# Reshaping a nanobody against arsenate reductase

An arginine ends the target chain, offering a binder both a positive side chain and backbone oxygens for hydrogen bonding. The target is an arsenate reductase from Actinomycetes, and the site extends from this arginine across neighboring helices.

Target sequence: MDIDATFLPSSCTLPTAERPLRLAEFADLFARSASGPVRVSPTRLRLTLDDDPVVLATARDLAGRESACCSFFTFDFGDGGALTVDVPPAQATVLDGLERLAR

Starting nanobody: QGQLVESGGGLVQPGGSLRLSCADAGSFFGVLLMGWYRQAPGKERELVARITVSGRINYADFVKGRFTISRDNAKSTLYLQMNSLKPEDTAMYYCAKVVEEGPFLVEEYWGQGTRVTVSA

Backbone model:
Amino acid sequence: MDIDATFLPSSCTLPTAERPLRLAEFADLFARSASGPVRVSPTRLRLTLDDDPVVLATARDLAGRESACCSFFTFDFGDGGALTVDVPPAQATVLDGLERLAR
Amino acid sequence: QGQLVESGGGLVQPGGSLRLSCADAGSFFGVLLMGWYRQAPGKERELVARITVSGRINYADFVKGRFTISRDNAKSTLYLQMNSLKPEDTAMYYCAKVVEEGPFLVEEYWGQGTRVTVSA
Repeated sequence: MDIDATFLPSSCTLPTAERPLRLAEFADLFARSASGPVRVSPTRLRLTLDDDPVVLATARDLAGRESACCSFFTFDFGDGGALTVDVPPAQATVLDGLERLAR
Repeated sequence: QGQLVESGGGLVQPGGSLRLSCADAGSFFGVLLMGWYRQAPGKERELVARITVSGRINYADFVKGRFTISRDNAKSTLYLQMNSLKPEDTAMYYCAKVVEEGPFLVEEYWGQGTRVTVSA
């Protein structure tokens, strides 16, 4: 039995049908990454997206929608396409998933 | 892990071409992305090319237009067309896929690899 199928945090308001689509959107975004991810800690992932206004606007929109749905994410956009993603320890597995999409 | 089987590797002269195939016995259901990676002796495994479920493609900088990734969903097969091969392309080439197993949960699957050797 796959107990991870119920992993989505209760604070997320995204309808069930849309939840799998978010992973595809992250996969598409990360396909425009300039370099691979760095897993700084179990709760922190760092990425470098292409330093392109369209890419960065897409990333900010996705991050905003995800934060509105699932309040456990913290997205921090730095210079040069830098993106840092933080989660509480309870959601470290979610970050594992994002990391795999970025590789 | 044994769901992906690469083929098409071999010995080729510099400037030559090879077409790698990666057959997915399981299917493309739930696949978020697939890709080709390579590892030369003594080096870390590195991305060559990947393609998402929506068809967005990312190539490593060293590819420089020489390789083309594609997939055939009807045959559940991923391809890498490799042209203008150079000795530094010599490596074991691996196919990988990332599959959605649940909300925000993914698993990676890797093939066993196919060897590409570029030498006179």

All structures here are computed, so every effect on binding is a prediction rather than a measurement. Numbering runs sequentially along each chain and follows no antibody scheme. Each design makes replacements in the best design so far, and only improvements are carried forward.

## Design 1: P103F

Bearing P103F, the binder is predicted to bind with about unchanged strength. In the CDR3 loop, proline touches target L8, whereas phenylalanine reaches target C12, R19, C70 and F72. Contacts with target P20 and R100 disappear elsewhere, perhaps offsetting the added packing. Proline stays.

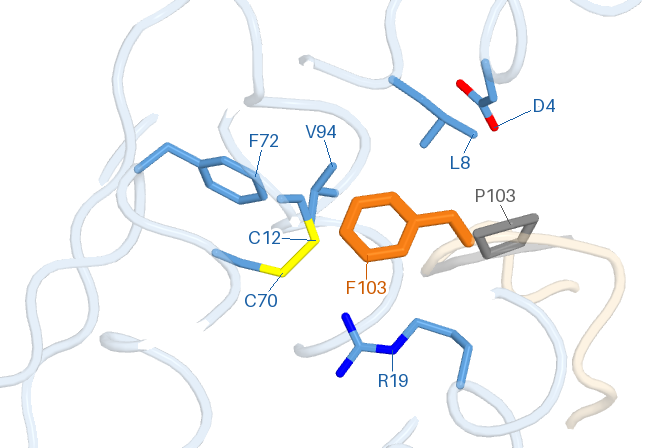
P103F is shown near target L8, C12, R19, C70 and F72, with the old side chain gray, the new one orange and target residues blue. Each close-up shows one of several predicted models, with close polar atoms joined by dashes; the description keeps to bonds found in a majority of the models.

## Design 2: R50T

The predicted effect of R50T on binding is a large reduction. Binder R50, in CDR2, hydrogen bonds to the backbone of target F30, L101, A102 and R103. Threonine is probably too short to span this gap, and the variant has no reliable placement on the target.

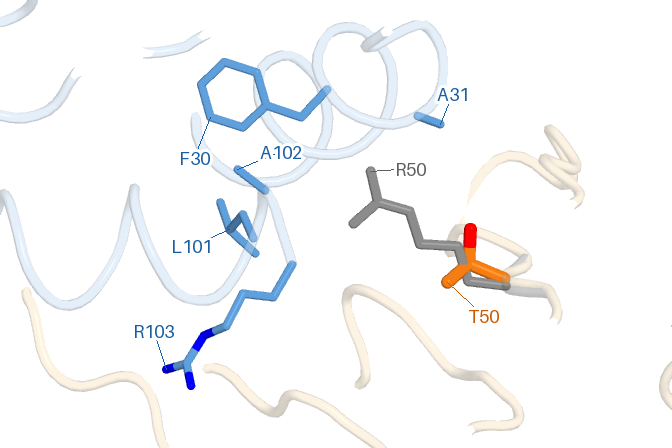
R50T is laid onto the earlier pose beside target F30, L101, A102 and R103.

## Design 3: L33Y

For L33Y, computed binding shows a large loss relative to the best design so far. Binder L33, in CDR1, rests against target L101. Tyrosine may crowd this hydrophobic contact, although no dependable complex emerges to confirm it.

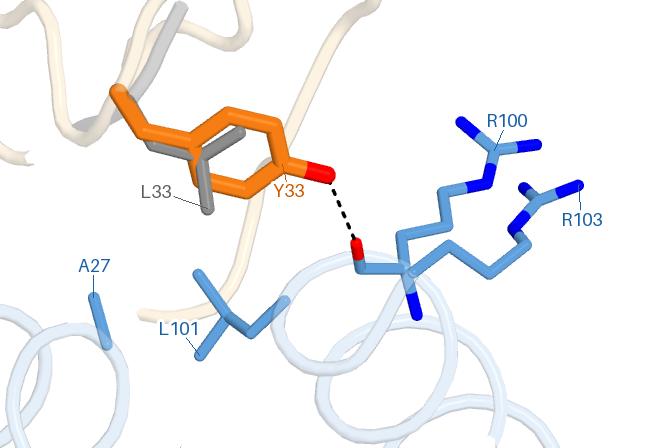
L33Y appears with target A27, R100, L101 and R103.

## Design 4: T52F+R56Q

Bearing T52F+R56Q, the binder is expected to bind less strongly. In CDR2, T52 touches target A27 and hydrogen bonds to D28, while R56 lies along target D28, A31 and R32. The new contacts are uncertain. Phenylalanine cannot make threonine's hydrogen bond, but either replacement could be responsible.

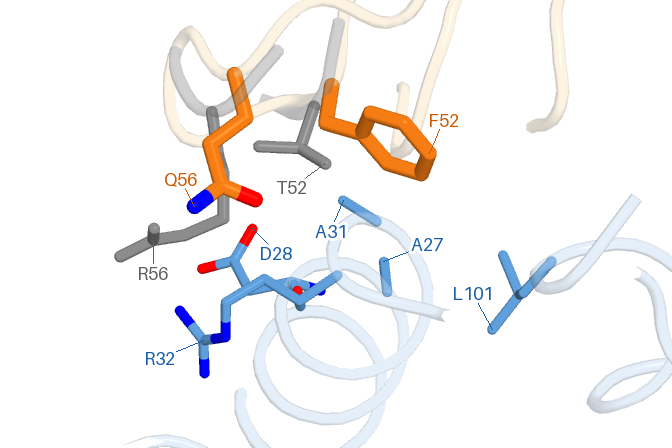
T52F+R56Q is shown beside target A27, D28, A31 and R32.

## Design 5: L33W+R50E

The modeled effect of L33W+R50E is a steep reduction in binding, with no convincing bound arrangement. Tryptophan adds bulk where leucine meets target L101. Glutamate replaces a hydrogen bond donor with a negative charge, probably a poor match for the target's backbone oxygens.

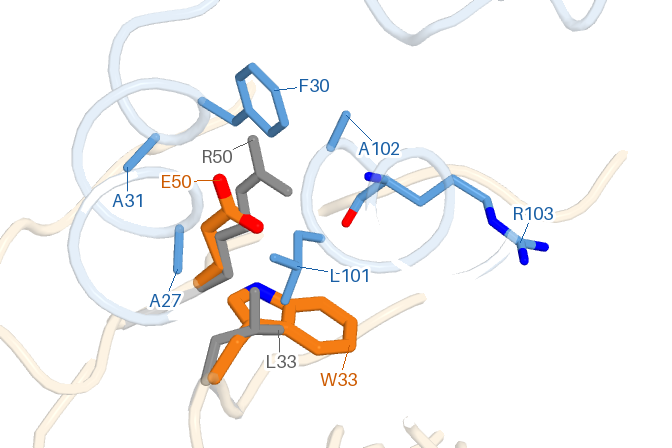
L33W+R50E is overlaid on the earlier pose near target F30, L101, A102 and R103.

## Design 6: F104H+E108Y

For F104H+E108Y, the predicted result is a large loss of binding. In CDR3, F104 nestles among target L23, E66, F73 and V94, and E108 forms a salt bridge with target R103. Histidine is less hydrophobic than phenylalanine and tyrosine lacks the charge, so both may contribute. The variant cannot be placed reliably.

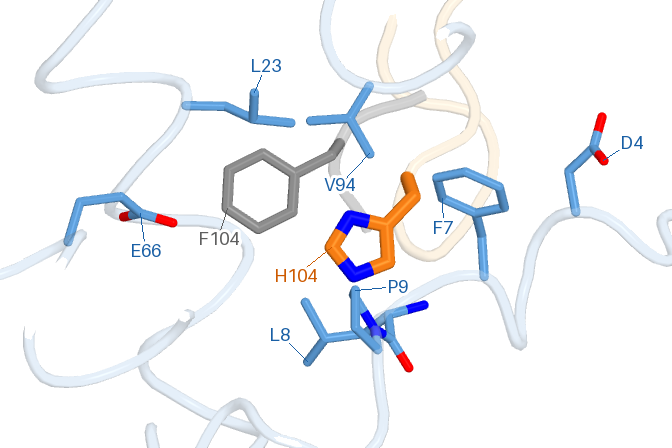
F104H is laid onto the earlier pose near target L8, L23, E66 and V94.

## Design 7: S54N+F104Y

Bearing S54N+F104Y, the binder is predicted to bind more strongly. In CDR2, N54 keeps serine's hydrogen bond to target D28 and adds packing against it. Binder Y104 retains the ring's contacts, reaches target C70 and hydrogen bonds to target E66. Either replacement could supply the gain, and both are carried forward.

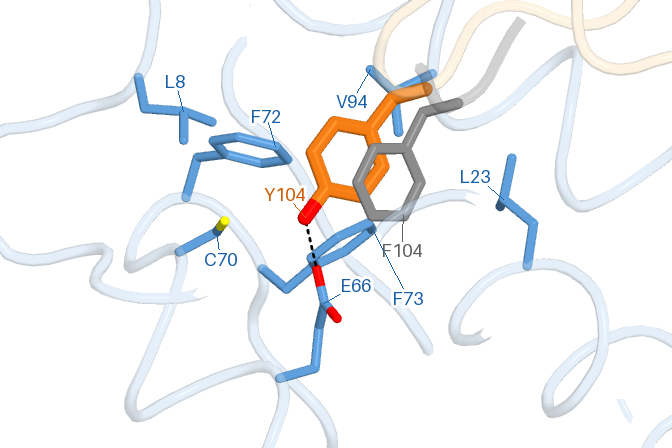
F104Y sits among target L23, E66, C70, F73 and V94.

## Design 8: N54L

The predicted effect of N54L on binding, judged against the best design so far, is a reduction. Leucine resembles asparagine in size but cannot hydrogen bond to target D28. Its placement is uncertain, yet the result suggests that this position needs a polar group.

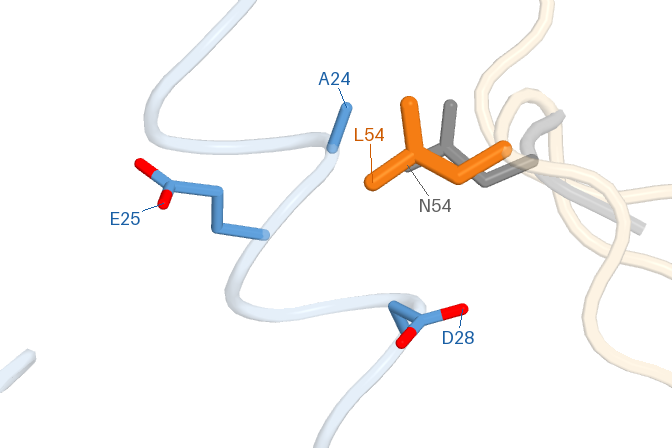
N54L appears beside target A24, E25 and D28.

## Design 9: T52N+V106T

For T52N+V106T, computed binding shows a loss. Binder N52 still hydrogen bonds to target D28 but gives up threonine's packing against target A27 and D28. In CDR3, T106 stays against target G97 and trades packing for hydrogen bonds with target R100.

Elsewhere, binder R56 exchanges packing for a salt bridge with target D28, and binder R50 loses its bond to target L101. The added polar contacts apparently do not repay what is lost.

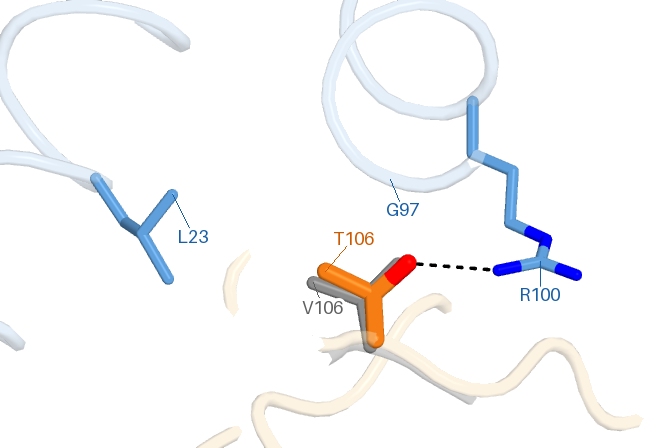
V106T is shown with target L23, G97 and R100.

## Design 10: L32Y+P103K

Bearing L32Y+P103K, the binder is expected to bind far less strongly. In CDR1, L32 fits against target L23, A24 and L101, while binder P103 only grazes target R19. Tyrosine may overfill the hydrophobic patch, or lysine may repel that arginine. No trustworthy complex settles the question.

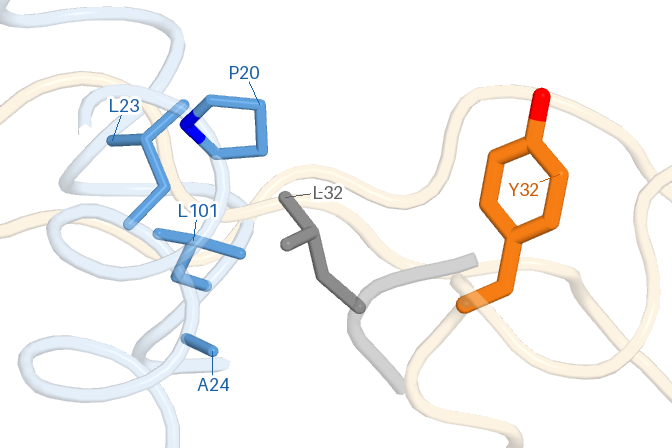
L32Y is overlaid on the earlier pose beside target P20, L23, A24 and L101.

## Design 11: E100S+Y104N

The modeled effect of E100S+Y104N is a large reduction in binding. In CDR3, E100 lies against target P20 and L23, and Y104 contacts a patch including target L23, F73 and V94. Smaller polar side chains probably leave these surfaces uncovered, though the new arrangement is unresolved.

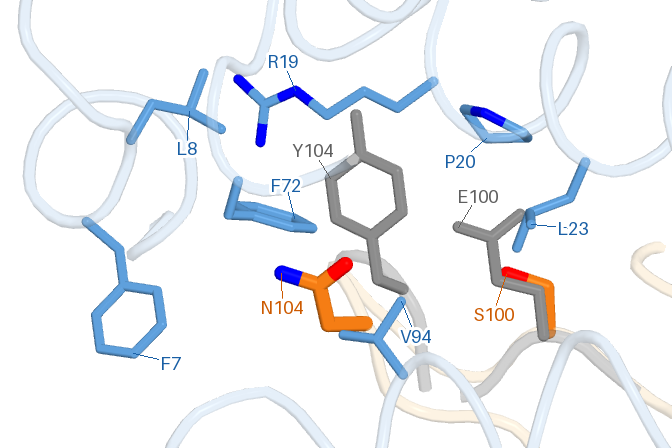
E100S+Y104N is laid onto the earlier pose near target R19, P20, L23 and V94.

## Design 12: E100W+E108D

For E100W+E108D, the predicted result is a gain in binding. Binder W100 keeps glutamate's contacts with target P20 and L23 and spreads its broad ring over target T16 and R19. Binder E108 by now only brushes target R100, whereas the shorter D108 lies against it and forms salt bridges with target R100 and R103.

Nearby contacts also adjust, with binder V98 meeting target R100. Packing and charge pairing may both help, and the pair is kept.

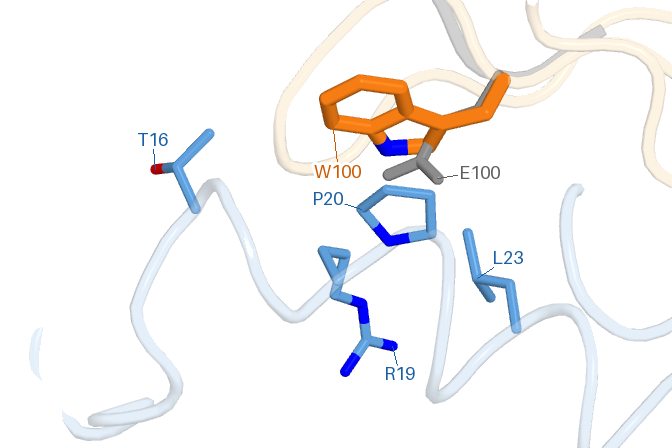
E100W appears with target T16, R19, P20 and L23.

## Design 13: R56V

Bearing R56V, the binder is predicted to bind more strongly. Binder R56 holds a positive charge close to target R32. Valine preserves the packing against target D28 and A31 without that charge, so relief of repulsion is a plausible cause. V56 is carried forward.

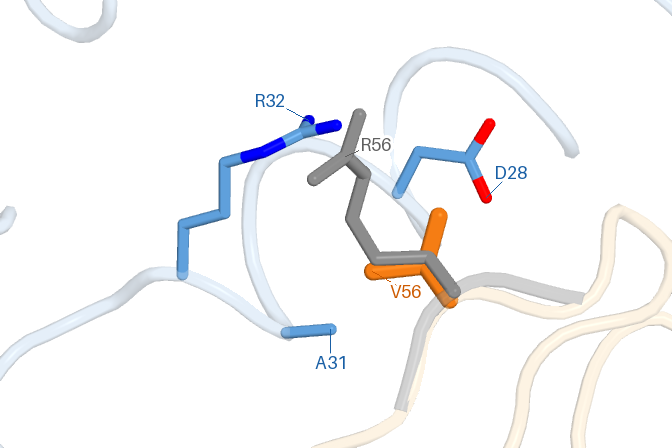
R56V is shown beside target D28, A31 and R32.

## Design 14: R50W

The computed effect of R50W on binding is a large reduction, and no credible bound position emerges. Tryptophan is large, but its rigid ring is unlikely to reproduce arginine's hydrogen bonds to the backbone of target F30, A102 and R103.

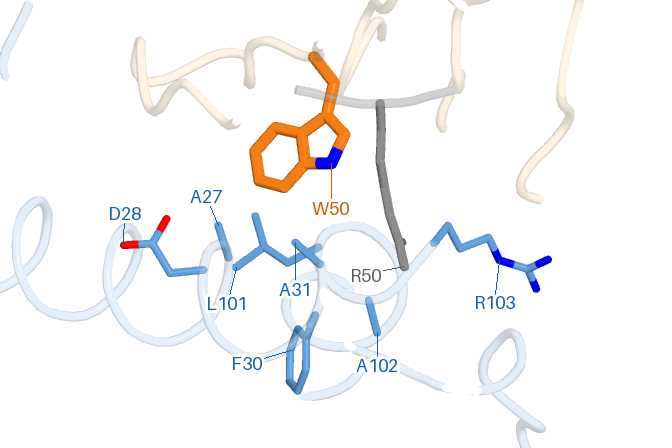
R50W appears near target F30, A31, A102 and R103.

## Design 15: T52N

For T52N alone, predicted binding shows a large loss. Threonine offers a hydroxyl to target D28 while fitting against target A27. Asparagine keeps only the hydrogen bond in design 9, and here it has no reliable placement. Threonine's compact, branched shape therefore seems to matter.

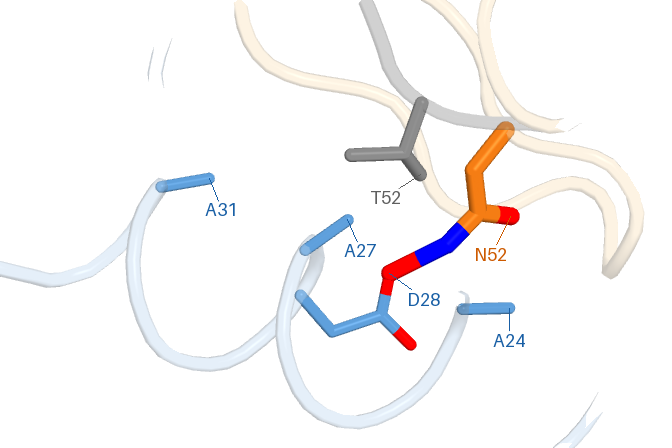
T52N is shown with target A24, A27, D28 and A31.

## Design 16: L33D+V106S

Bearing L33D+V106S, the binder is expected to bind far less strongly. Binder L33 covers target L101, and binder V106 rests on target L23 and G97. The new geometry is uncertain, but both replacements put polar groups where nonpolar packing appears useful.

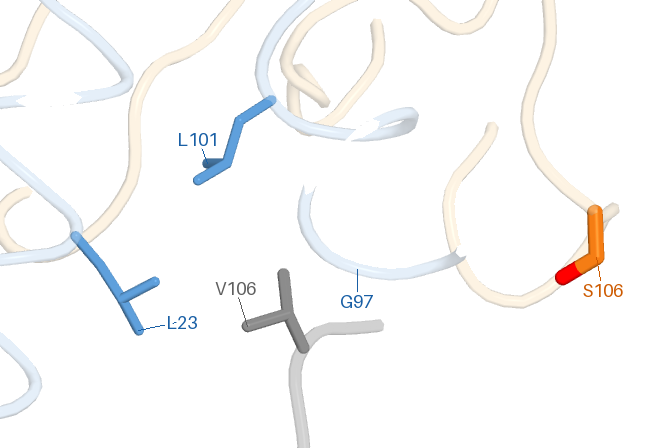
V106S is overlaid on the earlier pose beside target L23, G97 and L101.

## Design 17: V56I+V98G

The predicted effect of V56I+V98G is a large reduction in binding. Isoleucine touches target D28 and A31, as valine does. Glycine in CDR3 loses valine's contact with target R100, and binder Y37 no longer packs against target R103. Lost packing and a looser loop make V98G the likelier cause, although neither replacement is tested alone.

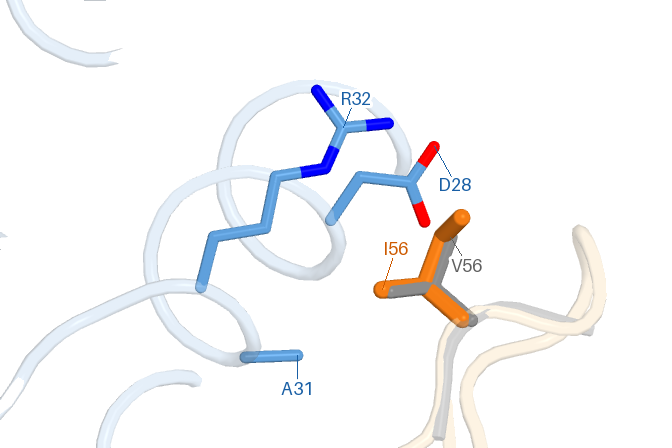
V56I appears beside target D28, A31 and R32.

## Design 18: R50M

For R50M, modeled binding shows a large loss. Methionine is long and flexible but cannot donate arginine's hydrogen bonds, and it finds no lasting target contact. The binder shifts, with its Y37 and N58 losing their packing against target R103 and A31, respectively. This suggests that R50 helps position its neighbors.

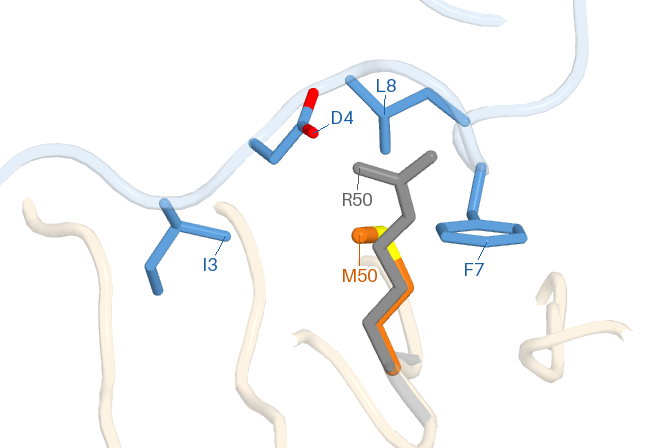
R50M is shown near target I3, D4, F7 and L8, with the old binder laid onto the new pose.

## Design 19: V56N+E107W

Bearing V56N+E107W, the binder is predicted to bind less strongly. Binder N56 gains a hydrogen bond to target D28 but loses contact with target A31. In CDR3, W107 lies against target R100 in place of glutamate's salt bridge. Either exchange may account for the decline.

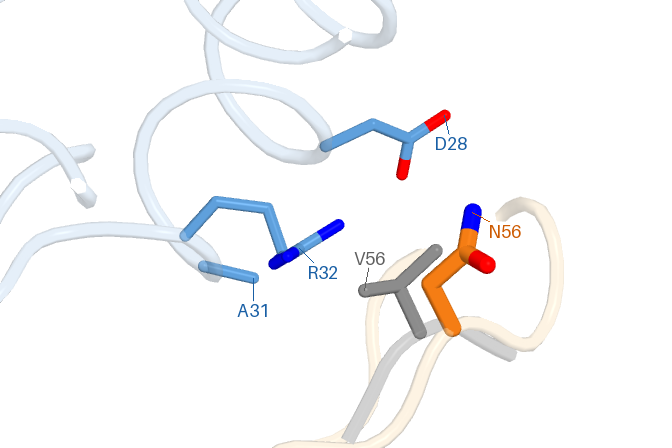
V56N appears with target D28, A31 and R32.

## The resulting nanobody

The best design overall carries S54N+R56V+E100W+F104Y+E108D. It is predicted to bind far better than the starting nanobody, with moderate confidence in the modeled interface.

Final sequence: QGQLVESGGGLVQPGGSLRLSCADAGSFFGVLLMGWYRQAPGKERELVARITVNGVINYADFVKGRFTISRDNAKSTLYLQMNSLKPEDTAMYYCAKVVWEGPYLVEDYWGQGTRVTVSA

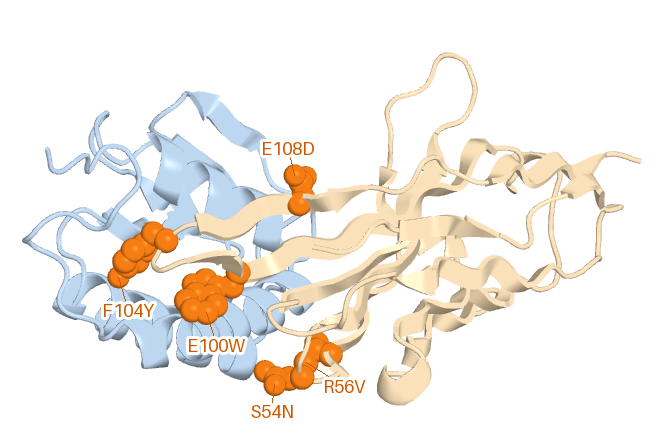
The final complex shows the target in pale blue, the binder in pale orange and the side chains that differ from the start as orange spheres.

## What this target wants from a binder

The predictions favor arginine at binder position 50, bonding to the backbone of target F30, A102 and R103, with framework Y37 alongside. Around target D28, they favor compact hydrogen bond donors, binder T52 and N54. At position 56, near target R32, uncharged valine is preferred to arginine.

Aliphatic binder residues L32, L33 and V106 suit the patch formed by target L23, G97 and L101. Aromatic rings extend the interface: binder W100 covers target T16, R19, P20 and L23, while binder Y104 ends up against target C12, C70 and V94, hydrogen bonded to target R19. Target R100 and R103 are matched by the binder's acidic E107 and D108, with V98 adding packing.

Several of these preferences rest on paired replacements and are less certain. With that caution, the predictions argue against replacing binder R50 or T52, putting aromatic rings at 32 or 33, shrinking the CDR3 side chains that cover the target, or removing the negative charges facing its arginines.